User: Which surface of the flagellar protein FlgN, from Eubacteriales, does this 63-residue minibinder cover?

The target: MEALELQQALALEKRMYTLLNEAFDISKQLAEAIERGDQVAIRILLSMRREPLENLRKVRHALEEQRDALAPAQARQLAELLNGAAAVGKEEERLAEQVALNGRLLKQIVELDRILNQKLGGEKSLYHKKLDTGPSG

The starting binder: MSRREALERLRRFGRDFGIPPEIVERAEREFEELFERHGDDPDSVVELFLLKLFAEAELAARR

Here is the predicted structure of the unmutated complex.
């Protein structure tokens, strides 16, 4: 791939990193608000996540447009790098490193969001039904 | 926002981001479970799932 195309993809992946961190920071505050039962803070913090998420959509779209503008072989190379393939040469190393960094942050986001979902949806389920009310017999 | 409108928002998000149908269907089921327990604000419940859905789609593409 040409150096210019790699630089453009790197800039987009770095913007994704910034946006993911913004969303992740809000999610950490959301965890605290859920823990204290602050319903007003929960609503505000969820609303605050809208902007970084919409901007992430724009970054994803920009990456897709870049791929669509490349010849098929170059588009496949870019897609592989963005999907976490190892860099083949030094020119691709910075992009591959940024993609890996974003992947780790995405995993942290999914894990934290899973915890948030459990806390919001599971408060009643954490209070066990102590007995089998069925005819267990 | 109604429950139907919230589910449509999840589906539209899935279409716009090209998210695999299996991941969207799982998110819909999880949404309905959470909405059953905490359904006083469907907009907030939807917002909870959109970031996770985005991140899961990005991670799925990286396989």
């Amino acid at each position: 791939m040409e150096a210019l195309e790699l630089q453009q993809a790197l800039a987009l992946e770095k913007r994704m990193y910034t946006l993911l961190n913004e969303a992740f920071d809000i999610s950490k505050q959301l965890a605290e608000a859920i823990e204290r039962g602050d319903q007003v803070a929960i609503r505000i913090l969820l609303s605050m996540r809208r902007e970084p998420l919409e901007n992430l959509r724009k970054v994803r779209h920009a990456l897709e447009e870049q791929r669509d503008a490349l010849a098929p072989a170059q588009a496949r190379q870019l897609a592989e790098l963005l999907n976490g393939a190892a860099a083949v040469g030094k020119e691709e190393e910075r992009l591959a490193e940024q993609v890996a960094l974003n992947g780790r942050l995405l995993k942290q986001i999914v894990e934290l969001d899973r915890i948030l979902n459990q806390k919001l949806g599971g408060e009643k389920s954490l209070y066990h039904k102590k007995l089998d009310t069925g005819p267990s017999g | 926002m109604s429950r139907r409108e919230a589910l449509e928002r999840l589906r539209r998000f899935g279409r716009d981001f090209g998210i695999p149908p299996e991941i969207v269907e799982r998110a819909e089921r999880e949404f309905e479970e959470l909405f059953e327990r905490h359904g006083d604000d469907p907009d907030s419940v939807v917002e909870l799932f959109l970031l996770k859905l985005f991140a899961e789609a990005e991670l799925a593409a990286r396989r």

Reply: It covers a helical face where leucines and other hydrophobic residues lie among several arginines, and it does so mostly with its own third helix. The structures and binding outcomes here are all predicted, and none is measured. Each mutant is compared with the baseline, the best binder so far.

User: Does Glu58→Lys push the binder's predicted affinity up or down?

Reply: Neither direction, it seems, so the baseline stays. In the third helix, Glu58 forms a salt bridge with the target's Arg60 and rests against Leu106. Lysine gives up the bridge but keeps Leu106 and reaches Met16, which may compensate. The binder's Arg62 also loses its bridge to the target's Glu13.

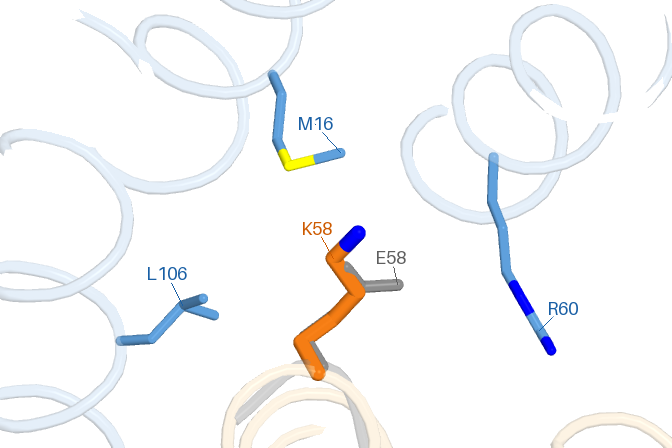
Glu58→Lys near the target's Met16, Arg60 and Leu106, with the old side chain gray, the new one orange and target residues blue. In every panel, a dashed line is a polar contact in that particular model; the text goes by what most predictions agree on, which may be fewer bonds.

User: Does the mutant with Phe17→Tyr and Lys52→Asn enhance predicted binding?

Reply: No, predicted binding is essentially unaltered, and neither is kept. In the first helix, Phe17 lies against the target's Arg57 and Arg60, with a backbone hydrogen bond to the latter; tyrosine retains only the packing with Arg60. Asn52, like the lysine, touches the target's Asp113.

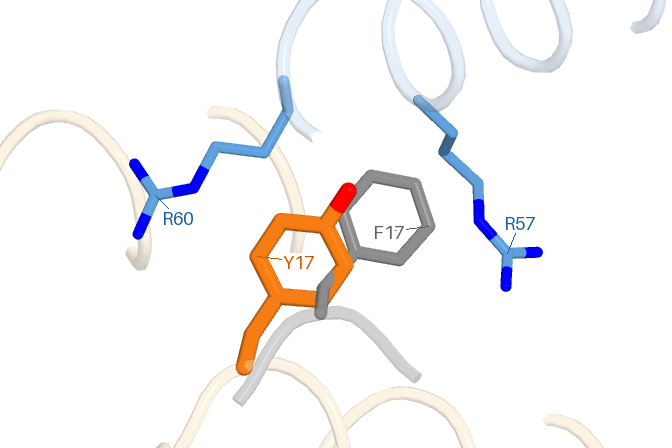
Phe17→Tyr beside the target's Arg57 and Arg60.

User: Would you expect Phe17→Asn with Ala55→Leu to loosen the binder's hold?

Reply: No, the predicted hold tightens, and both enter the baseline. Asn17 leaves the target's Arg60 but hydrogen-bonds to Arg57. In the third helix, Ala55 only grazes the target, whereas leucine settles against its Leu106 and Ile109. The binder's Phe54 also gains contact with both arginines, though a few contacts elsewhere go. A polar partner for arginine and a better-filled hydrophobic patch are both plausible causes.

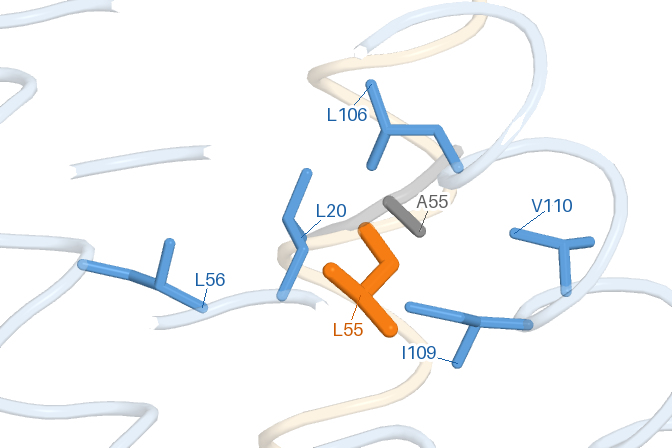
Ala55→Leu among the target's Leu20, Leu56, Leu106, Ile109 and Val110.

User: What is the expected affinity change for Arg37→His with Glu47→Trp?

Reply: A predicted decrease, so the baseline stands. In the second helix, His37 preserves the arginine's hydrogen bond to the backbone of the target's Gly121. In the third, Trp47 trades contact with the target's Leu46 for Leu53 and cannot make glutamate's salt bridge with Arg50. That lost pairing is the likelier cause, though the replacements come together.

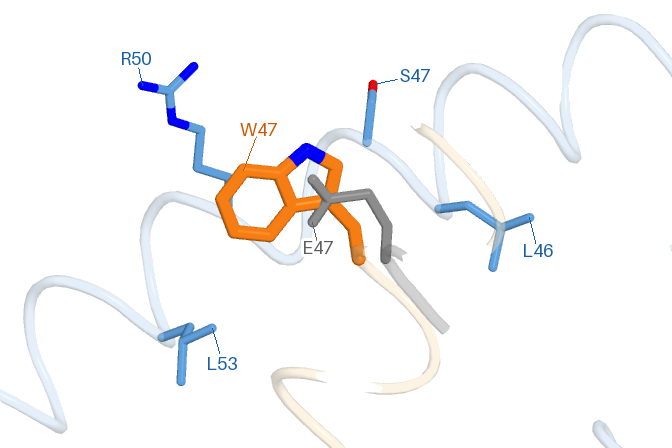
Glu47→Trp near the target's Leu46, Arg50 and Leu53.

User: Do Glu47→Tyr and Leu51→Pro together move predicted affinity up or down?

Reply: Far down in the prediction, and both are dropped. Tyr47 still meets the target's Leu46 and Arg50, without the salt bridge. Pro51 touches the target's Arg49 and Leu53 as leucine does, but proline lacks the backbone hydrogen a helix needs and may distort the third helix. The binder shifts, and its Phe13, Leu34 and Arg37 all lose contacts.

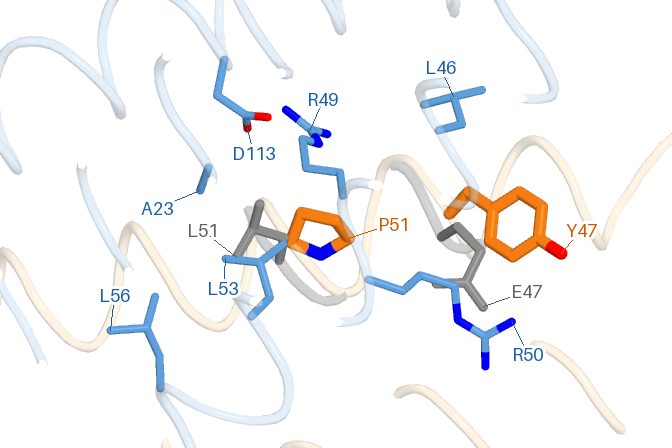
Glu47→Tyr and Leu51→Pro with the target's Leu46, Arg49, Arg50 and Leu53.

User: Is binding predicted to improve with Glu36→Ser and Leu55→Phe?

Reply: No, predicted binding falls sharply, and the baseline stays. Position 36, in the second helix, has no lasting target contact either way. Phe55 keeps the target's Leu106 and Ile109 and adds Leu20, Ala23 and Asp113, yet the binder's Asn17 loses its hydrogen bond to Arg57 and its Leu59 leaves Leu106. The ring may be too bulky, disturbing the fit around it, although the serine could also contribute.

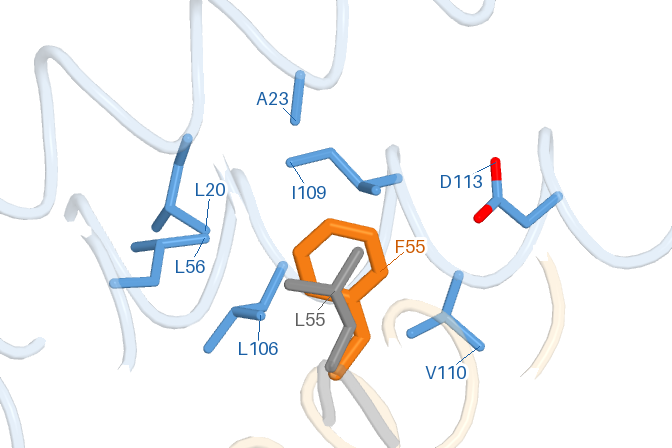
Leu55→Phe among the target's Leu20, Ala23, Leu106, Ile109 and Asp113.

User: Would you expect Glu56→Gly with Ala61→Lys to weaken the hold?

Reply: No, the modelled hold is about the same, and neither is adopted. Glycine gives up most of Glu56's contact with the target's Val110. At the end of the third helix, Ala61 just brushes the target's Asn83, while lysine puts a positive charge near Arg60. Neither looks helpful, but the pair carries no clear cost.

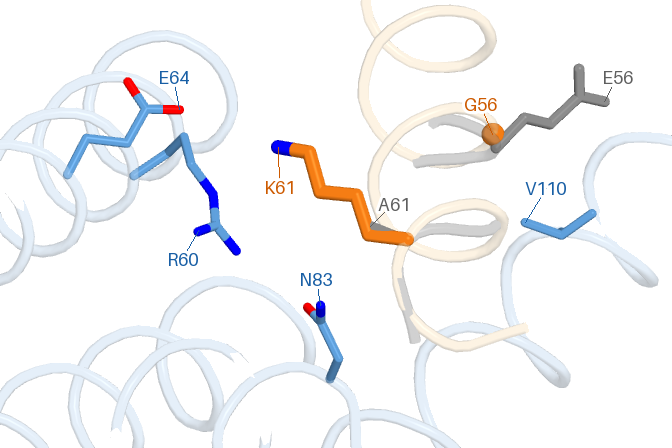
Ala61→Lys and Glu56→Gly near the target's Arg60, Asn83 and Val110.

User: How is affinity expected to change with Leu34→Gly and Glu56→His?

Reply: It is predicted to decrease, so both are discarded. Leu34, in the second helix, leans on the target's Leu120; glycine loses that hydrophobic contact and may also destabilize the helix. His56 scarcely reaches the target's Val110. Since the previous mutant tolerates a similar loss at 56, position 34 is the stronger suspect.

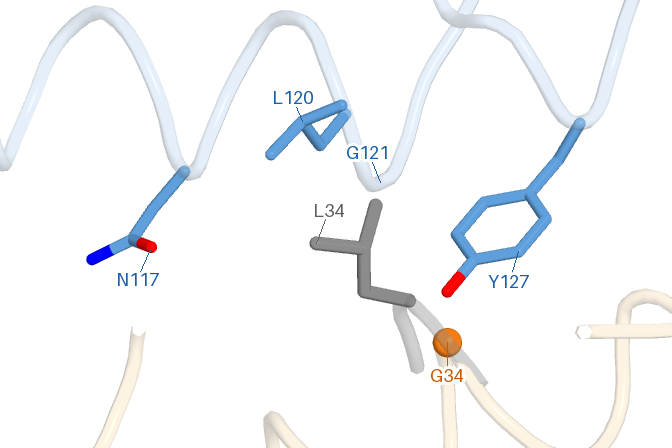
Leu34→Gly near the target's Asn117, Leu120 and Gly121.

User: Which way do Asp41→Asn and Phe54→Asn push predicted affinity?

Reply: Steeply down in the prediction, and the baseline is unchanged. The loop residue Asp41 forms a salt bridge with the target's Arg43, while Phe54 spans its Leu53, Leu56, Arg57 and Arg60. The mutant cannot be placed reliably on the target, so its contacts are unknown. Losing the charge, the large hydrophobic ring or both could be responsible.

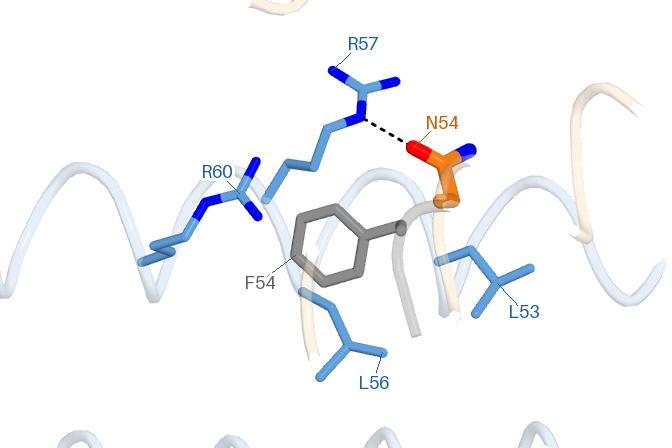
Phe54→Asn with the target's Leu53, Leu56, Arg57 and Arg60.

User: Does Glu47→Phe alone enhance predicted binding?

Reply: No, it reduces predicted binding and is not kept. Phenylalanine lies against the target's Arg50 and Leu53, giving up Leu46 and the salt bridge. Every aromatic tried here loses that bridge, and this single replacement suggests that a ring is a poor substitute for a negative charge beside Arg50.

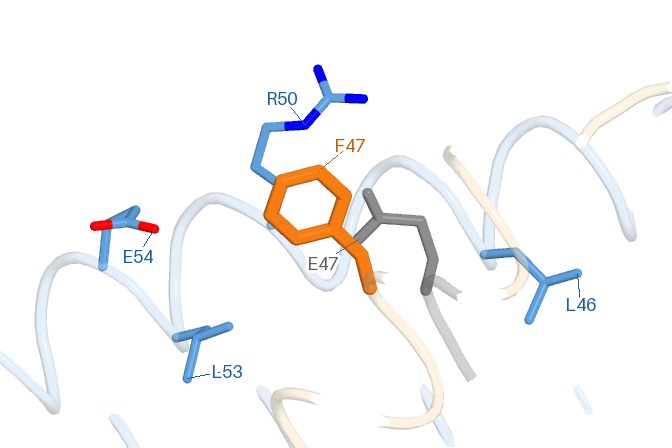
Glu47→Phe beside the target's Leu46, Arg50 and Leu53.

User: Would you expect Val45→Ile with Ala61→Lys to loosen the hold?

Reply: No, it is predicted to tighten, and both join the baseline. Position 45, early in the third helix, has no persistent target contact with either side chain. Lys61 again sits near the target's like-charged Arg60, as does the binder's Arg62. The contacts do not explain the gain, and neither replacement can be credited alone.

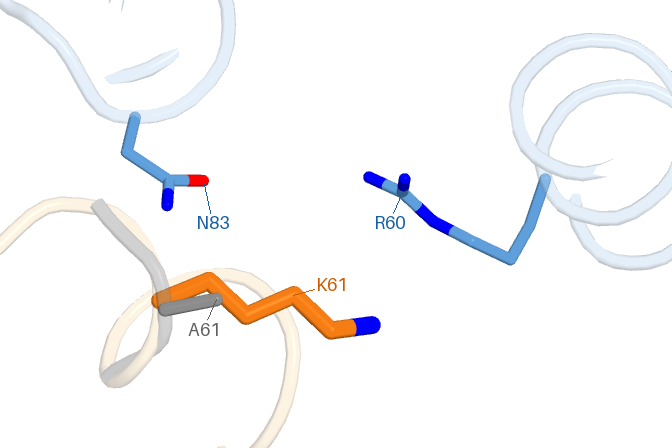
Ala61→Lys near the target's Arg60 and Asn83.

User: What affinity change is expected for Leu48→Val?

Reply: A predicted decrease, so the baseline keeps leucine. Both side chains touch the target's Leu46, and both residues retain a backbone hydrogen bond involving its Arg49. The binder's neighboring Glu47 loses contact with Leu46. Valine is shorter and less suited to helices, so it may support this part of the third helix less well.

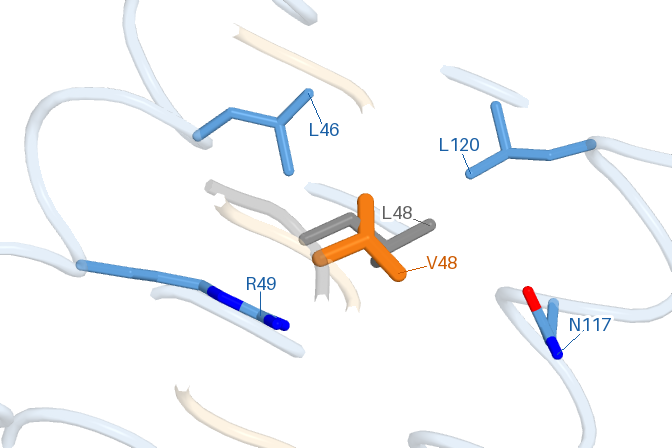
Leu48→Val near the target's Leu46, Arg49, Asn117 and Leu120.

User: Do Asn17→Tyr and Glu58→Gln send predicted affinity up or down?

Reply: Down by a large margin in the prediction, and neither is retained. Tyr17 hydrogen-bonds to the target's Arg57 but lacks the asparagine's packing against it. Gln58 keeps the target's Leu106 and loses the salt bridge with Arg60. The starting binder tolerates both tyrosine at 17 and loss of that bridge, in separate mutants, so the cost may depend on the combination or on the changed baseline.

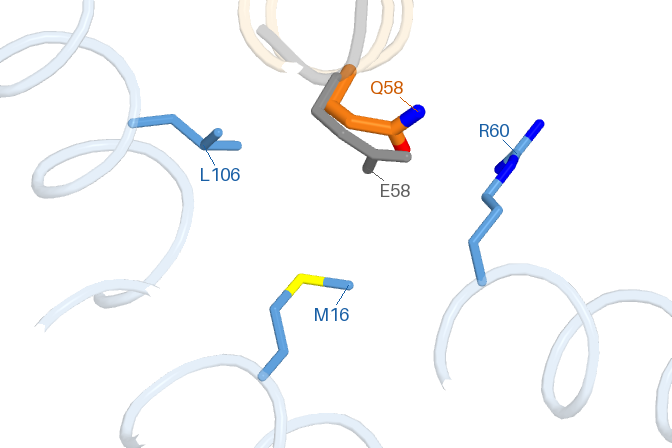
Glu58→Gln with the target's Met16, Arg60 and Leu106.

User: Does the Ser44→Glu and Phe49→His mutant enhance predicted binding?

Reply: No, predicted binding hardly changes, and the baseline stays. Both third-helix positions start with only glancing contacts. Glu44 gains a salt bridge with the target's Arg43 and touches Leu46, while His49 hydrogen-bonds to its Asn117. Exposed polar pairs compete with water, which may be why they bring no clear gain.

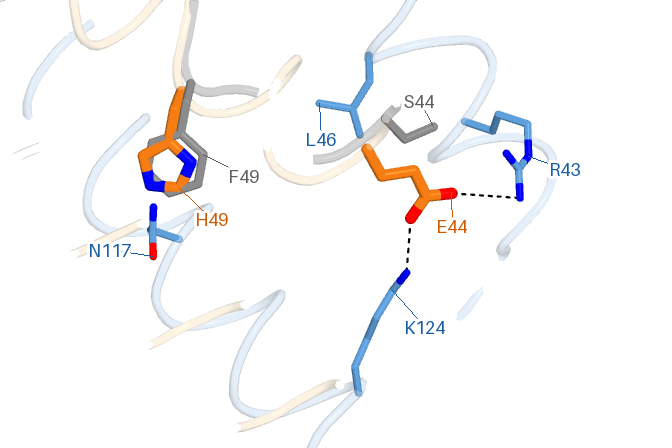
Ser44→Glu and Phe49→His near the target's Arg43, Leu46 and Asn117.

User: Would you expect Pro42→Ala to loosen the binder's hold?

Reply: No, the computed hold tightens, and Ala42 enters the baseline. Neither residue, at the start of the third helix, makes sustained contact with the target. The only gain is between the binder's Leu34 and the target's Gly121. The effect is presumably indirect, perhaps a small adjustment in how the helices sit.

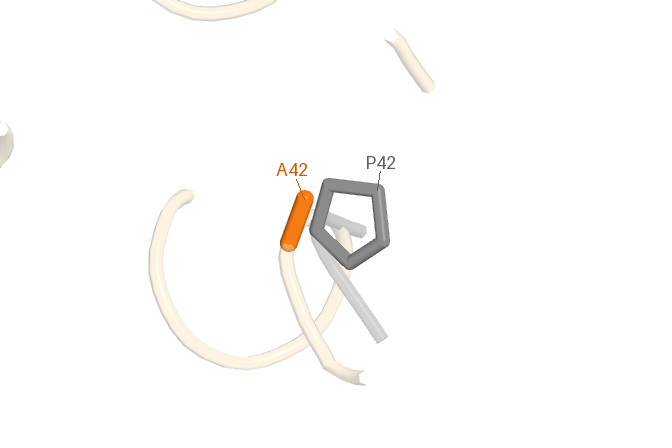
Pro42→Ala, with no target residue close enough to be drawn.

User: What is the expected change in affinity for Asn17→Ala?

Reply: A large predicted decrease, so asparagine stays. Asn17 both hydrogen-bonds to the target's Arg57 and nestles against it, while alanine does neither. With no other replacement involved, this suggests that the interaction matters greatly to the current baseline.

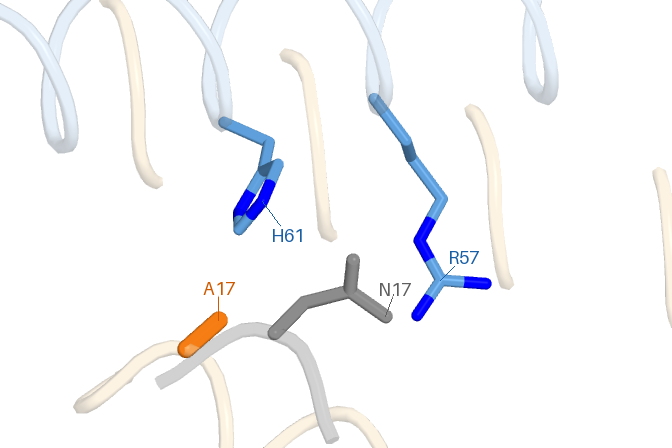
Asn17→Ala near the target's Arg57 and His61.

User: On the baseline that now carries Ala42, does Leu48→Val move predicted affinity up or down?

Reply: Down again in the prediction, and leucine remains. Valine preserves the contact with the target's Leu46 and the backbone hydrogen bond with Arg49, and this time the binder's Glu47 loses nothing. The contacts therefore leave the drop unexplained, though valine's shorter reach and weaker helix preference would fit both mutants.

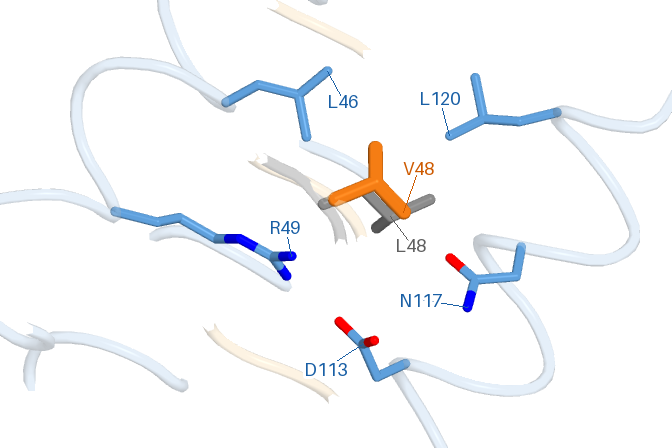
Leu48→Val with the target's Leu46, Arg49, Asp113, Asn117 and Leu120.

User: Is binding predicted to be enhanced by Glu56→Phe with Leu59→Tyr?

Reply: No, predicted binding is greatly reduced, and both are rejected. Phe56 makes only faint contact with the target's Val110. Tyr59 meets the same target residues as leucine: Leu106, Lys107 and Val110. Farther away, the binder's Leu34 and Arg37 lose packing with Gly121, and its His38 with Leu120. The added bulk may tilt the binder, though either ring could be responsible.

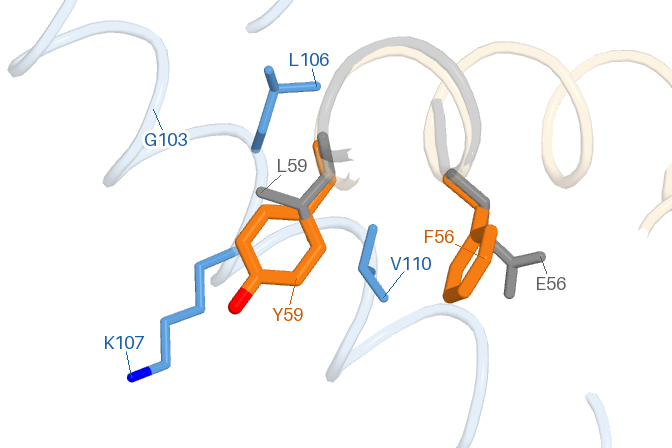
Leu59→Tyr and Glu56→Phe near the target's Leu106, Lys107 and Val110.

User: Which design comes out best overall?

Reply: The one carrying Phe17→Asn, Pro42→Ala, Val45→Ile, Ala55→Leu and Ala61→Lys. It is predicted to bind far better than the start, with a confidently modelled interface.

Its sequence: MSRREALERLRRFGRDNGIPPEIVERAEREFEELFERHGDDADSIVELFLLKLFLEAELAKRR

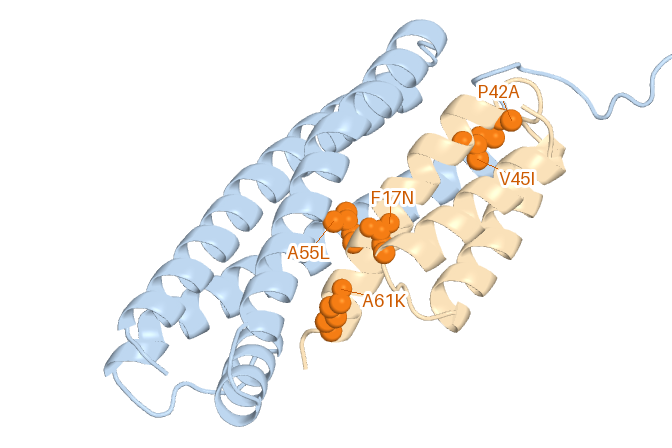
The whole final complex, with the target pale blue, the binder pale orange and side chains that differ from the start as orange spheres.

User: What does this target want from a binder?

Reply: The predictions favor a hydrophobic helix face flanked by partners for the target's arginines. The binder's Leu48, Leu51 and Phe54 cover the stretch around the target's Leu46, Leu53 and Leu56, while its Leu55 and Leu59 cover Leu106, Ile109 and Val110. At the edge, binder residues Leu34, Arg37 and His38 meet the target's Leu120 and Gly121.

Single replacements give the clearest preferences: asparagine over alanine at binder position 17, facing the target's Arg57; glutamate over phenylalanine at 47, facing Arg50; leucine over valine at 48; and alanine over proline at 42. The binder's Asp41 and Glu58 pair with the target's Arg43 and Arg60, though their individual value is less certain.

The predictions disfavor aromatics at binder position 47 and, judging only from paired replacements, proline at 51, glycine at 34, a small polar residue at 54 and bulky rings at 55 or 59. Additional contacts alone do not ensure better predicted binding.